# Fitting a Minibinder to the Helical Face of SufU

A binder for this site on SufU, a zinc-dependent sulfurtransferase from Lactobacillales, had to cover nonpolar helical side chains while accommodating the charges and exposed backbone around them. Burying nonpolar surface is generally favorable, but stripping water from a polar group is costly unless another partner replaces it.

Target sequence: MALSRLESLYRQVILDHSSRPRNFGALDQATGSLELDNPTCGDVIHLHLRLVDDRIEDVSFTGHGCSISTASASMMTEQIKGKTIDESKQMIEEFLLLVQGAELEDSHLGDAEVLSGVAKFPARIRCATLSWKALERMLLNPTQNAKEESK

Starting 78-residue binder: DEDDVDEFFRRLRLDPEQRRIFRAIIKYFYRYFKRNGLLPRGMTLREFRRLVIRLLMADDDEDDDESFFELLRARLRQ

All structures and outcomes came from computer prediction, with no laboratory measurement. Each candidate was compared with the baseline, the best design up to that point.

## Candidate 1

The mutation E17->Y, in binder helix 2, was predicted to improve binding and entered the baseline. The glutamate had rested against target K120 alone. Tyrosine lay along target S116, G117, A119 and K120 and hydrogen-bonded to their backbone, suggesting that a large polar ring suited this stretch of mostly small residues. Binder R31 also gained a hydrogen bond to the backbone of target G110.

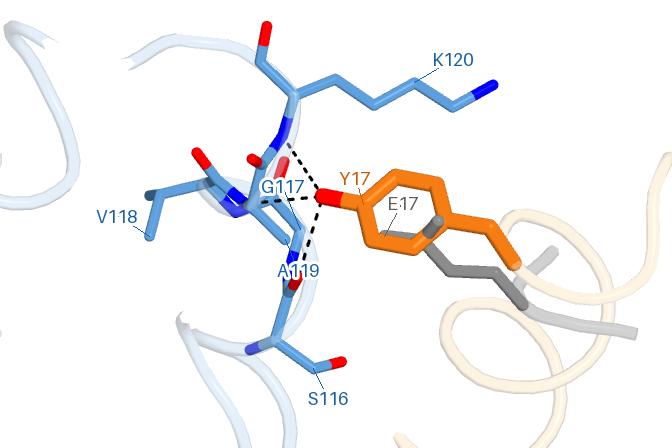
E17->Y beside target S116 through K120, with the old side chain gray, the new one orange and target residues blue. Here and below, any dashes link polar atoms that lie close in one sampled model; a bond that most other predictions lack is treated as absent in the text.

## Candidate 2

With A24->I and R31->L, both in helix 2, predicted binding was weaker, and the baseline stood. Isoleucine met the same target residues as alanine, E113 and V114. Leucine gave up arginine's hydrogen bond to target G110 and salt bridge to D111. That loss was a plausible cause, although the two mutations were not separated.

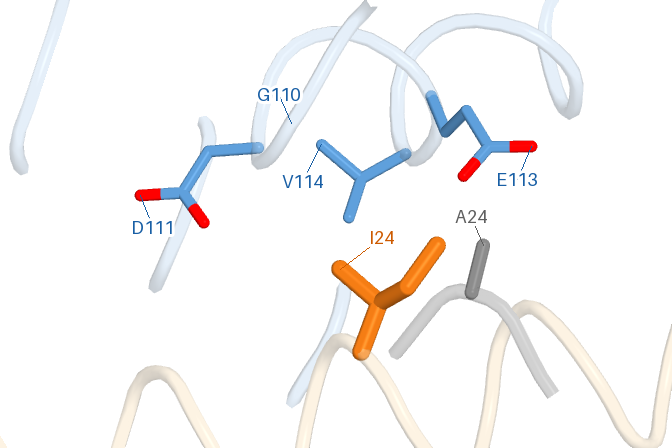
A24->I near target G110, D111, E113 and V114.

## Candidate 3

Together, L12->R in helix 1 and F29->L in helix 2 were predicted to destabilize the complex and were dropped. Binder position 12 still touched target A2. The phenylalanine had spanned target L9 and V13, whereas leucine reached only L9, so reduced nonpolar coverage may have contributed.

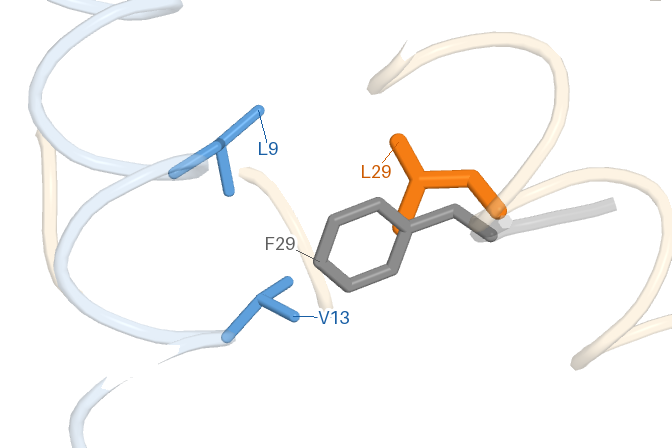
F29->L with target L9 and V13.

## Candidate 4

The combination of A24->N, D63->Q and F68->L was predicted to impair binding and was discarded. Asparagine hydrogen-bonded to target S116 and the E113 backbone but left V114. Target R5 lost both its salt bridge with the binder's loop residue 63 and its packing against residue 68 in helix 4. The new hydrogen bonds apparently did not offset the losses.

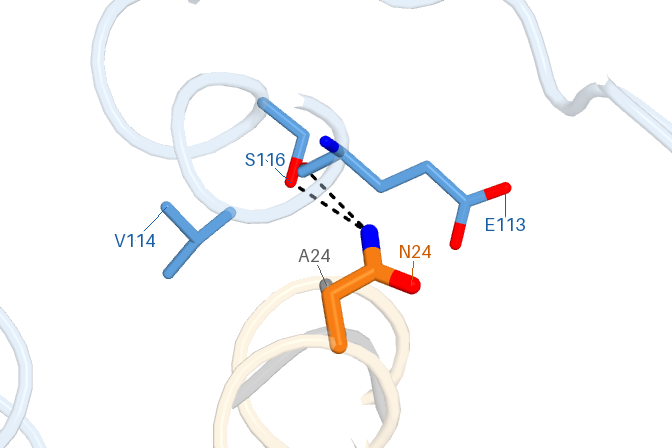
A24->N with target E113, V114 and S116.

## Candidate 5

P16->R, Y17->H and F69->E were predicted to be tolerated as a group, leaving the baseline unchanged. Histidine abandoned tyrosine's contacts for target G101, and glutamate only grazed target Q12, against which phenylalanine had packed. Binder R16 took over the salt bridge to target E103, while binder R20 moved to target L98 and L104. This rearrangement may have compensated for the missing tyrosine.

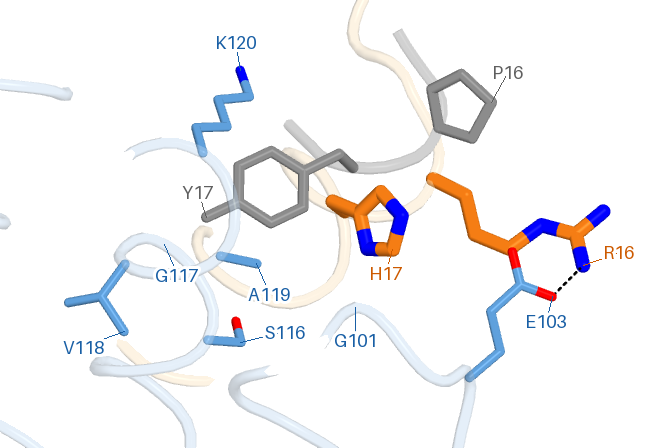
Y17->H and P16->R with target G101, E103 and S116 through K120.

## Candidate 6

The loop mutation D63->E was predicted to be neutral and was not retained. The longer side chain lost the salt bridge to target R5 and merely brushed M1 and S4. That ion pair therefore seemed dispensable, as solvent-exposed pairs often are.

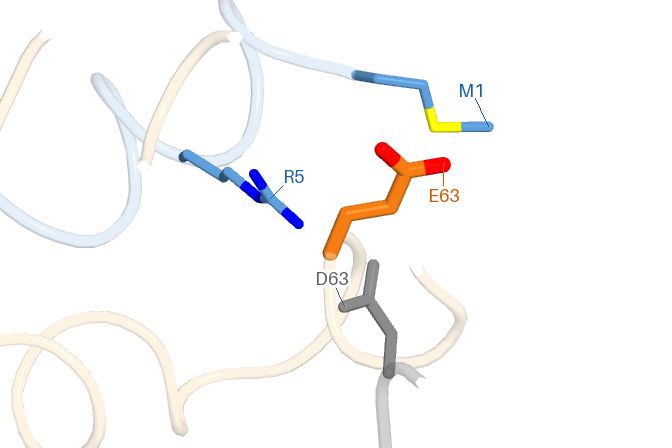
D63->E near target M1 and R5, with the old binder superimposed on the new pose.

## Candidate 7

L55->K, in helix 3, was predicted to be damaging and was set aside. The backbone of binder L55 had hydrogen-bonded to target R5, and that bond disappeared. Lysine has the same backbone groups, so the effect was presumably indirect, perhaps through repulsion from the arginine or altered packing within the binder.

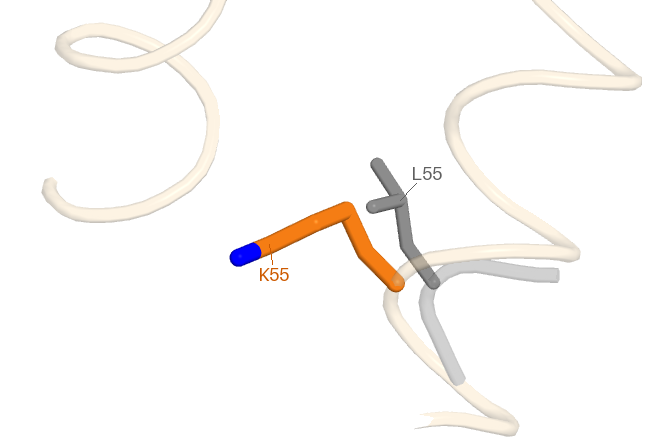
L55->K, with no target residue close enough to be drawn.

## Candidate 8

R31->N with the loop mutation A58->E left predicted binding about the same, so the baseline was kept. Asparagine lost arginine's bonds to target G110 and D111, staying only marginally in contact with D111, and glutamate found no lasting partner. The salt bridge thus appeared replaceable, at least with a polar residue in its place.

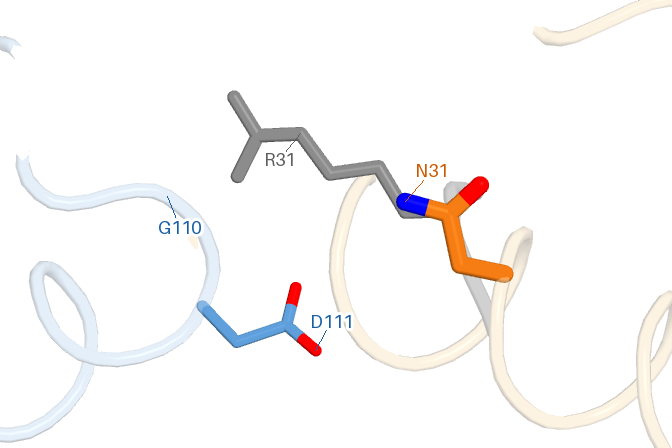
R31->N with target G110 and D111.

## Candidate 9

Predicted binding was weaker with I25->L and Y28->F in helix 2, and the pair was rejected. Leucine kept target L9 and Y10 and added V114. Phenylalanine still lay against target V13 and D111 but lacked a hydroxyl to continue tyrosine's hydrogen bond with H17. The missing bond was the likelier explanation, though binder Y17 also lost some contacts.

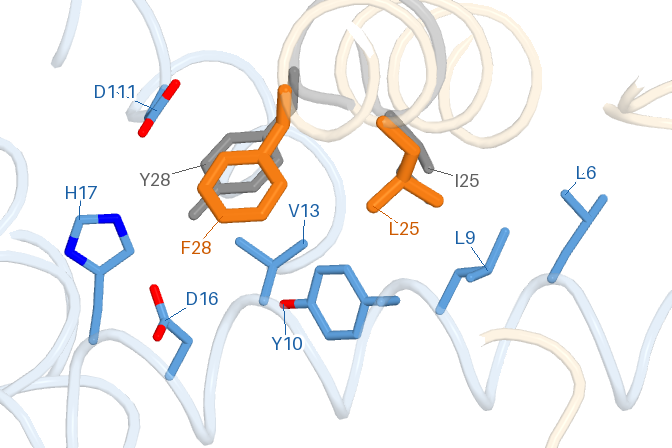
Y28->F and I25->L among target L6, L9, Y10, V13, D16, H17 and D111.

## Candidate 10

L14->F, in a loop, and L56->M, in helix 3, were predicted to be advantageous, and both joined the baseline. L14 had scarcely reached target L3, but phenylalanine packed against L3 and L6. Methionine extended its position's reach from target R5 to A2 and L6 and added a backbone hydrogen bond to R5. Binder F8 also settled against target A2. Fuller burial of the target's nonpolar N-terminal helix probably helped, though neither mutation could be credited alone.

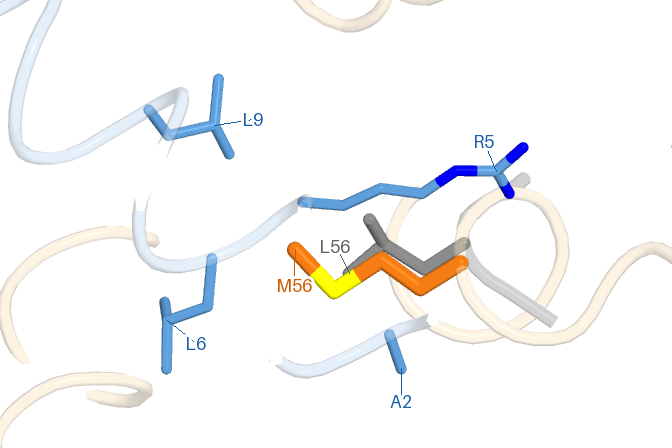
L56->M with target A2, R5, L6 and L9.

## Candidate 11

Y28->L with the loop mutation E66->G was predicted to impair binding severely, and neither was kept. Leucine preserved contact with target V13, D111 and V114 but lost H17 entirely. Position 66 had little target contact either way, although glycine could have loosened the loop. As in candidate 9, removing this tyrosine accompanied a decline, pointing to a role for its ring and hydroxyl.

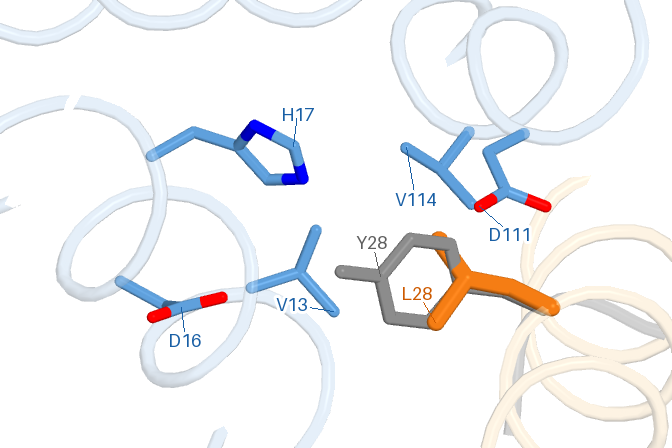
Y28->L with target V13, D16, H17, D111 and V114.

## Candidate 12

F68->P and F69->A, neighbors in helix 4, were predicted to destabilize the complex greatly and were discarded. Proline still touched target R5 and L9 and added S8, while alanine largely withdrew from Q12. Binder F8, F29 and M56 each lost a contact too. Removing both rings at once may have disturbed the packing that supported this face of the binder.

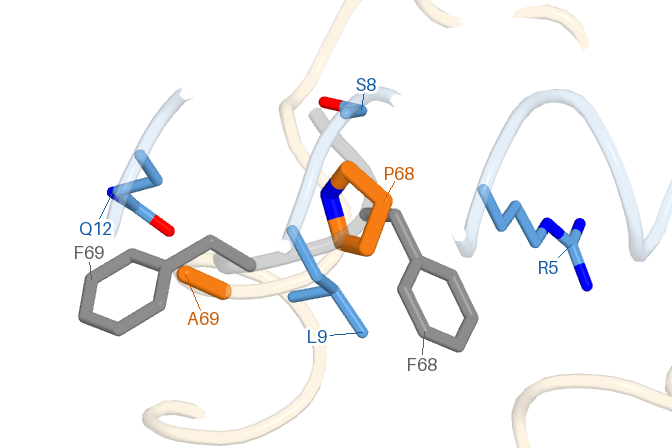
F68->P and F69->A with target R5, S8, L9 and Q12.

## Candidate 13

L12->A, R20->K and I25->L were together predicted to improve binding, and all three passed into the baseline. Alanine drew back from target A2, which binder F14 now touched, and binder Q18 gained target L3 and L6. Lysine exchanged arginine's salt bridge with target E103 for a hydrogen bond to the A102 backbone. Leucine kept isoleucine's partners, target L6, L9, Y10 and V114.

A smaller residue 12 may have let its neighbors settle closer, but no mutation was isolated. The presence of L25 here did strengthen the suspicion against Y28->F in candidate 9.

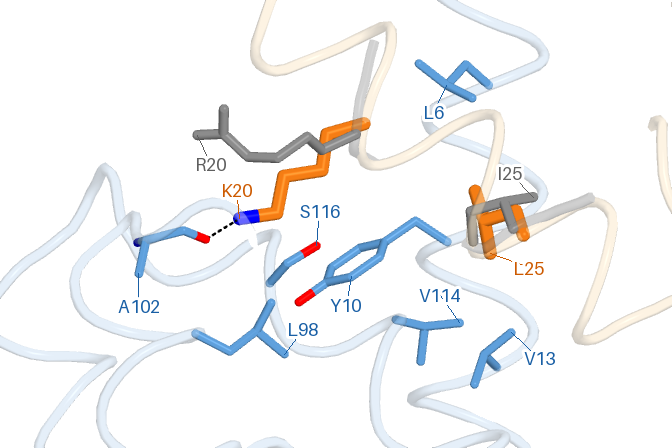
I25->L and R20->K with target L6, Y10, V13, L98, A102, V114 and S116.

## Candidate 14

I21->L with F69->K was predicted to be tolerated, and the baseline remained. Leucine added target L6, Y10 and V114 to the existing G117 contact, while lysine retained phenylalanine's packing against target Q12. Broader contact brought no net predicted gain, perhaps because binder L25 already covered those nonpolar residues.

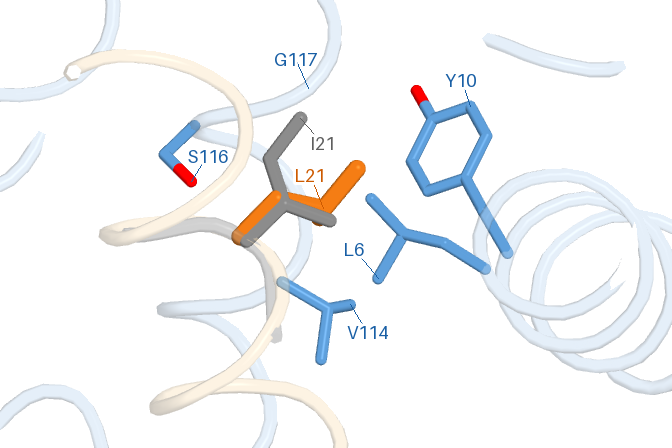
I21->L with target L6, Y10, V114, S116 and G117.

## Candidate 15

R31->I was predicted to weaken binding and was not adopted. Arginine's contact with target G110 and salt bridge to D111 vanished without replacement. Leucine here had also accompanied a decline, whereas asparagine had not, so this acidic edge seemed to prefer a polar neighbor without strictly requiring a positive charge.

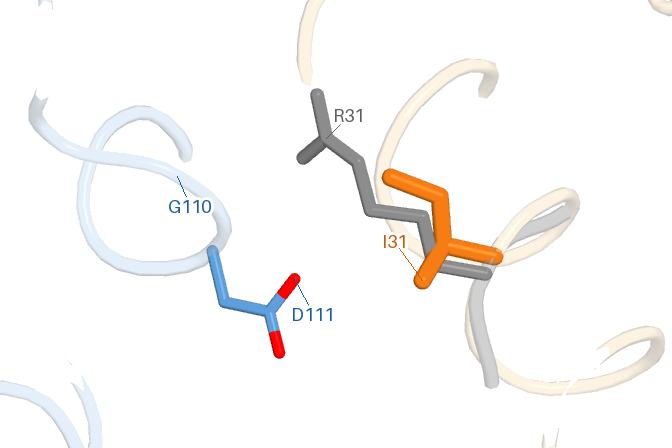
R31->I with target G110 and D111.

## Candidate 16

D3->E, L55->V and F68->P had little combined effect on predicted binding and were not carried forward. Binder position 3 stayed clear of the target. Valine, unlike the earlier lysine, preserved the backbone hydrogen bond to target R5. Proline again touched target R5, S8 and L9, this time with binder F69 intact. Proline alone therefore seemed insufficient to explain candidate 12, although the accompanying residues differed.

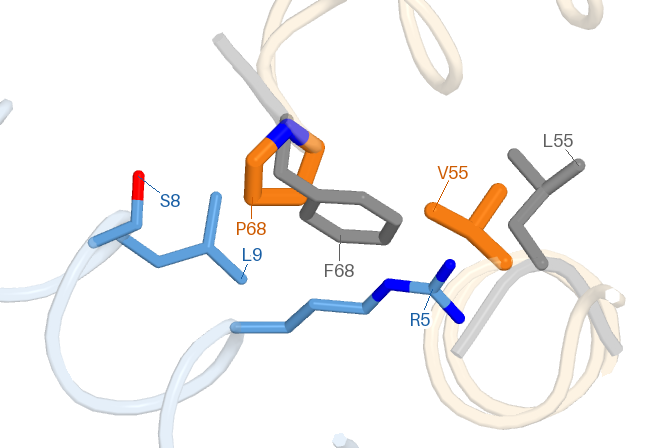
F68->P and L55->V with target R5, S8 and L9.

## What the target wanted from a binder

Candidate 13 was the best design overall, with a confidently modelled interface and much stronger predicted binding than the start. It carried L12->A, L14->F, E17->Y, R20->K, I25->L and L56->M.

Final binder: DEDDVDEFFRRARFDPYQRKIFRALIKYFYRYFKRNGLLPRGMTLREFRRLVIRLMMADDDEDDDESFFELLRARLRQ

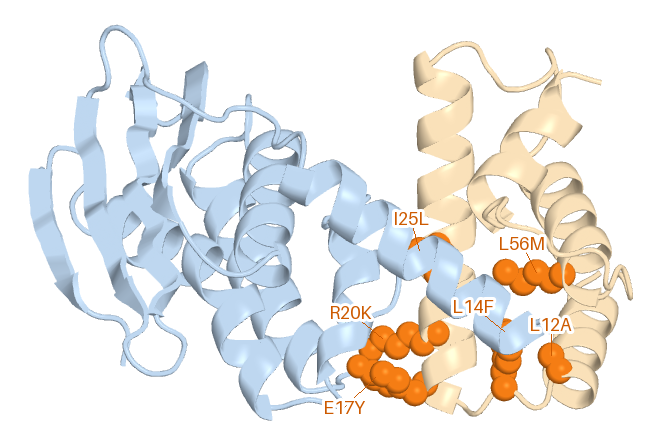
The final complex, with the target pale blue, the binder pale orange and side chains changed from the start shown as orange spheres.

The predictions favored broad nonpolar coverage of target L3, L6, L9, Y10, V13 and V114, supplied by binder F14, F22, L25, F29 and M56. They also favored tyrosine at binder position 28, to hydrogen-bond with target H17, and at position 17, beside target A119 and K120, although histidine there was tolerated alongside other mutations.

Binder position 31 was best kept polar near target D111, and position 55 nonpolar, with its backbone bonded to target R5. Alanine remained the best-supported choice at binder position 24, although its replacements were never tested alone.

The predictions argued against losing binder Y28, placing an aliphatic residue at 31 or lysine at 55, and removing F68 and F69 together. Individual salt bridges at the rim appeared more negotiable than the nonpolar packing and hydrogen bonding at the center.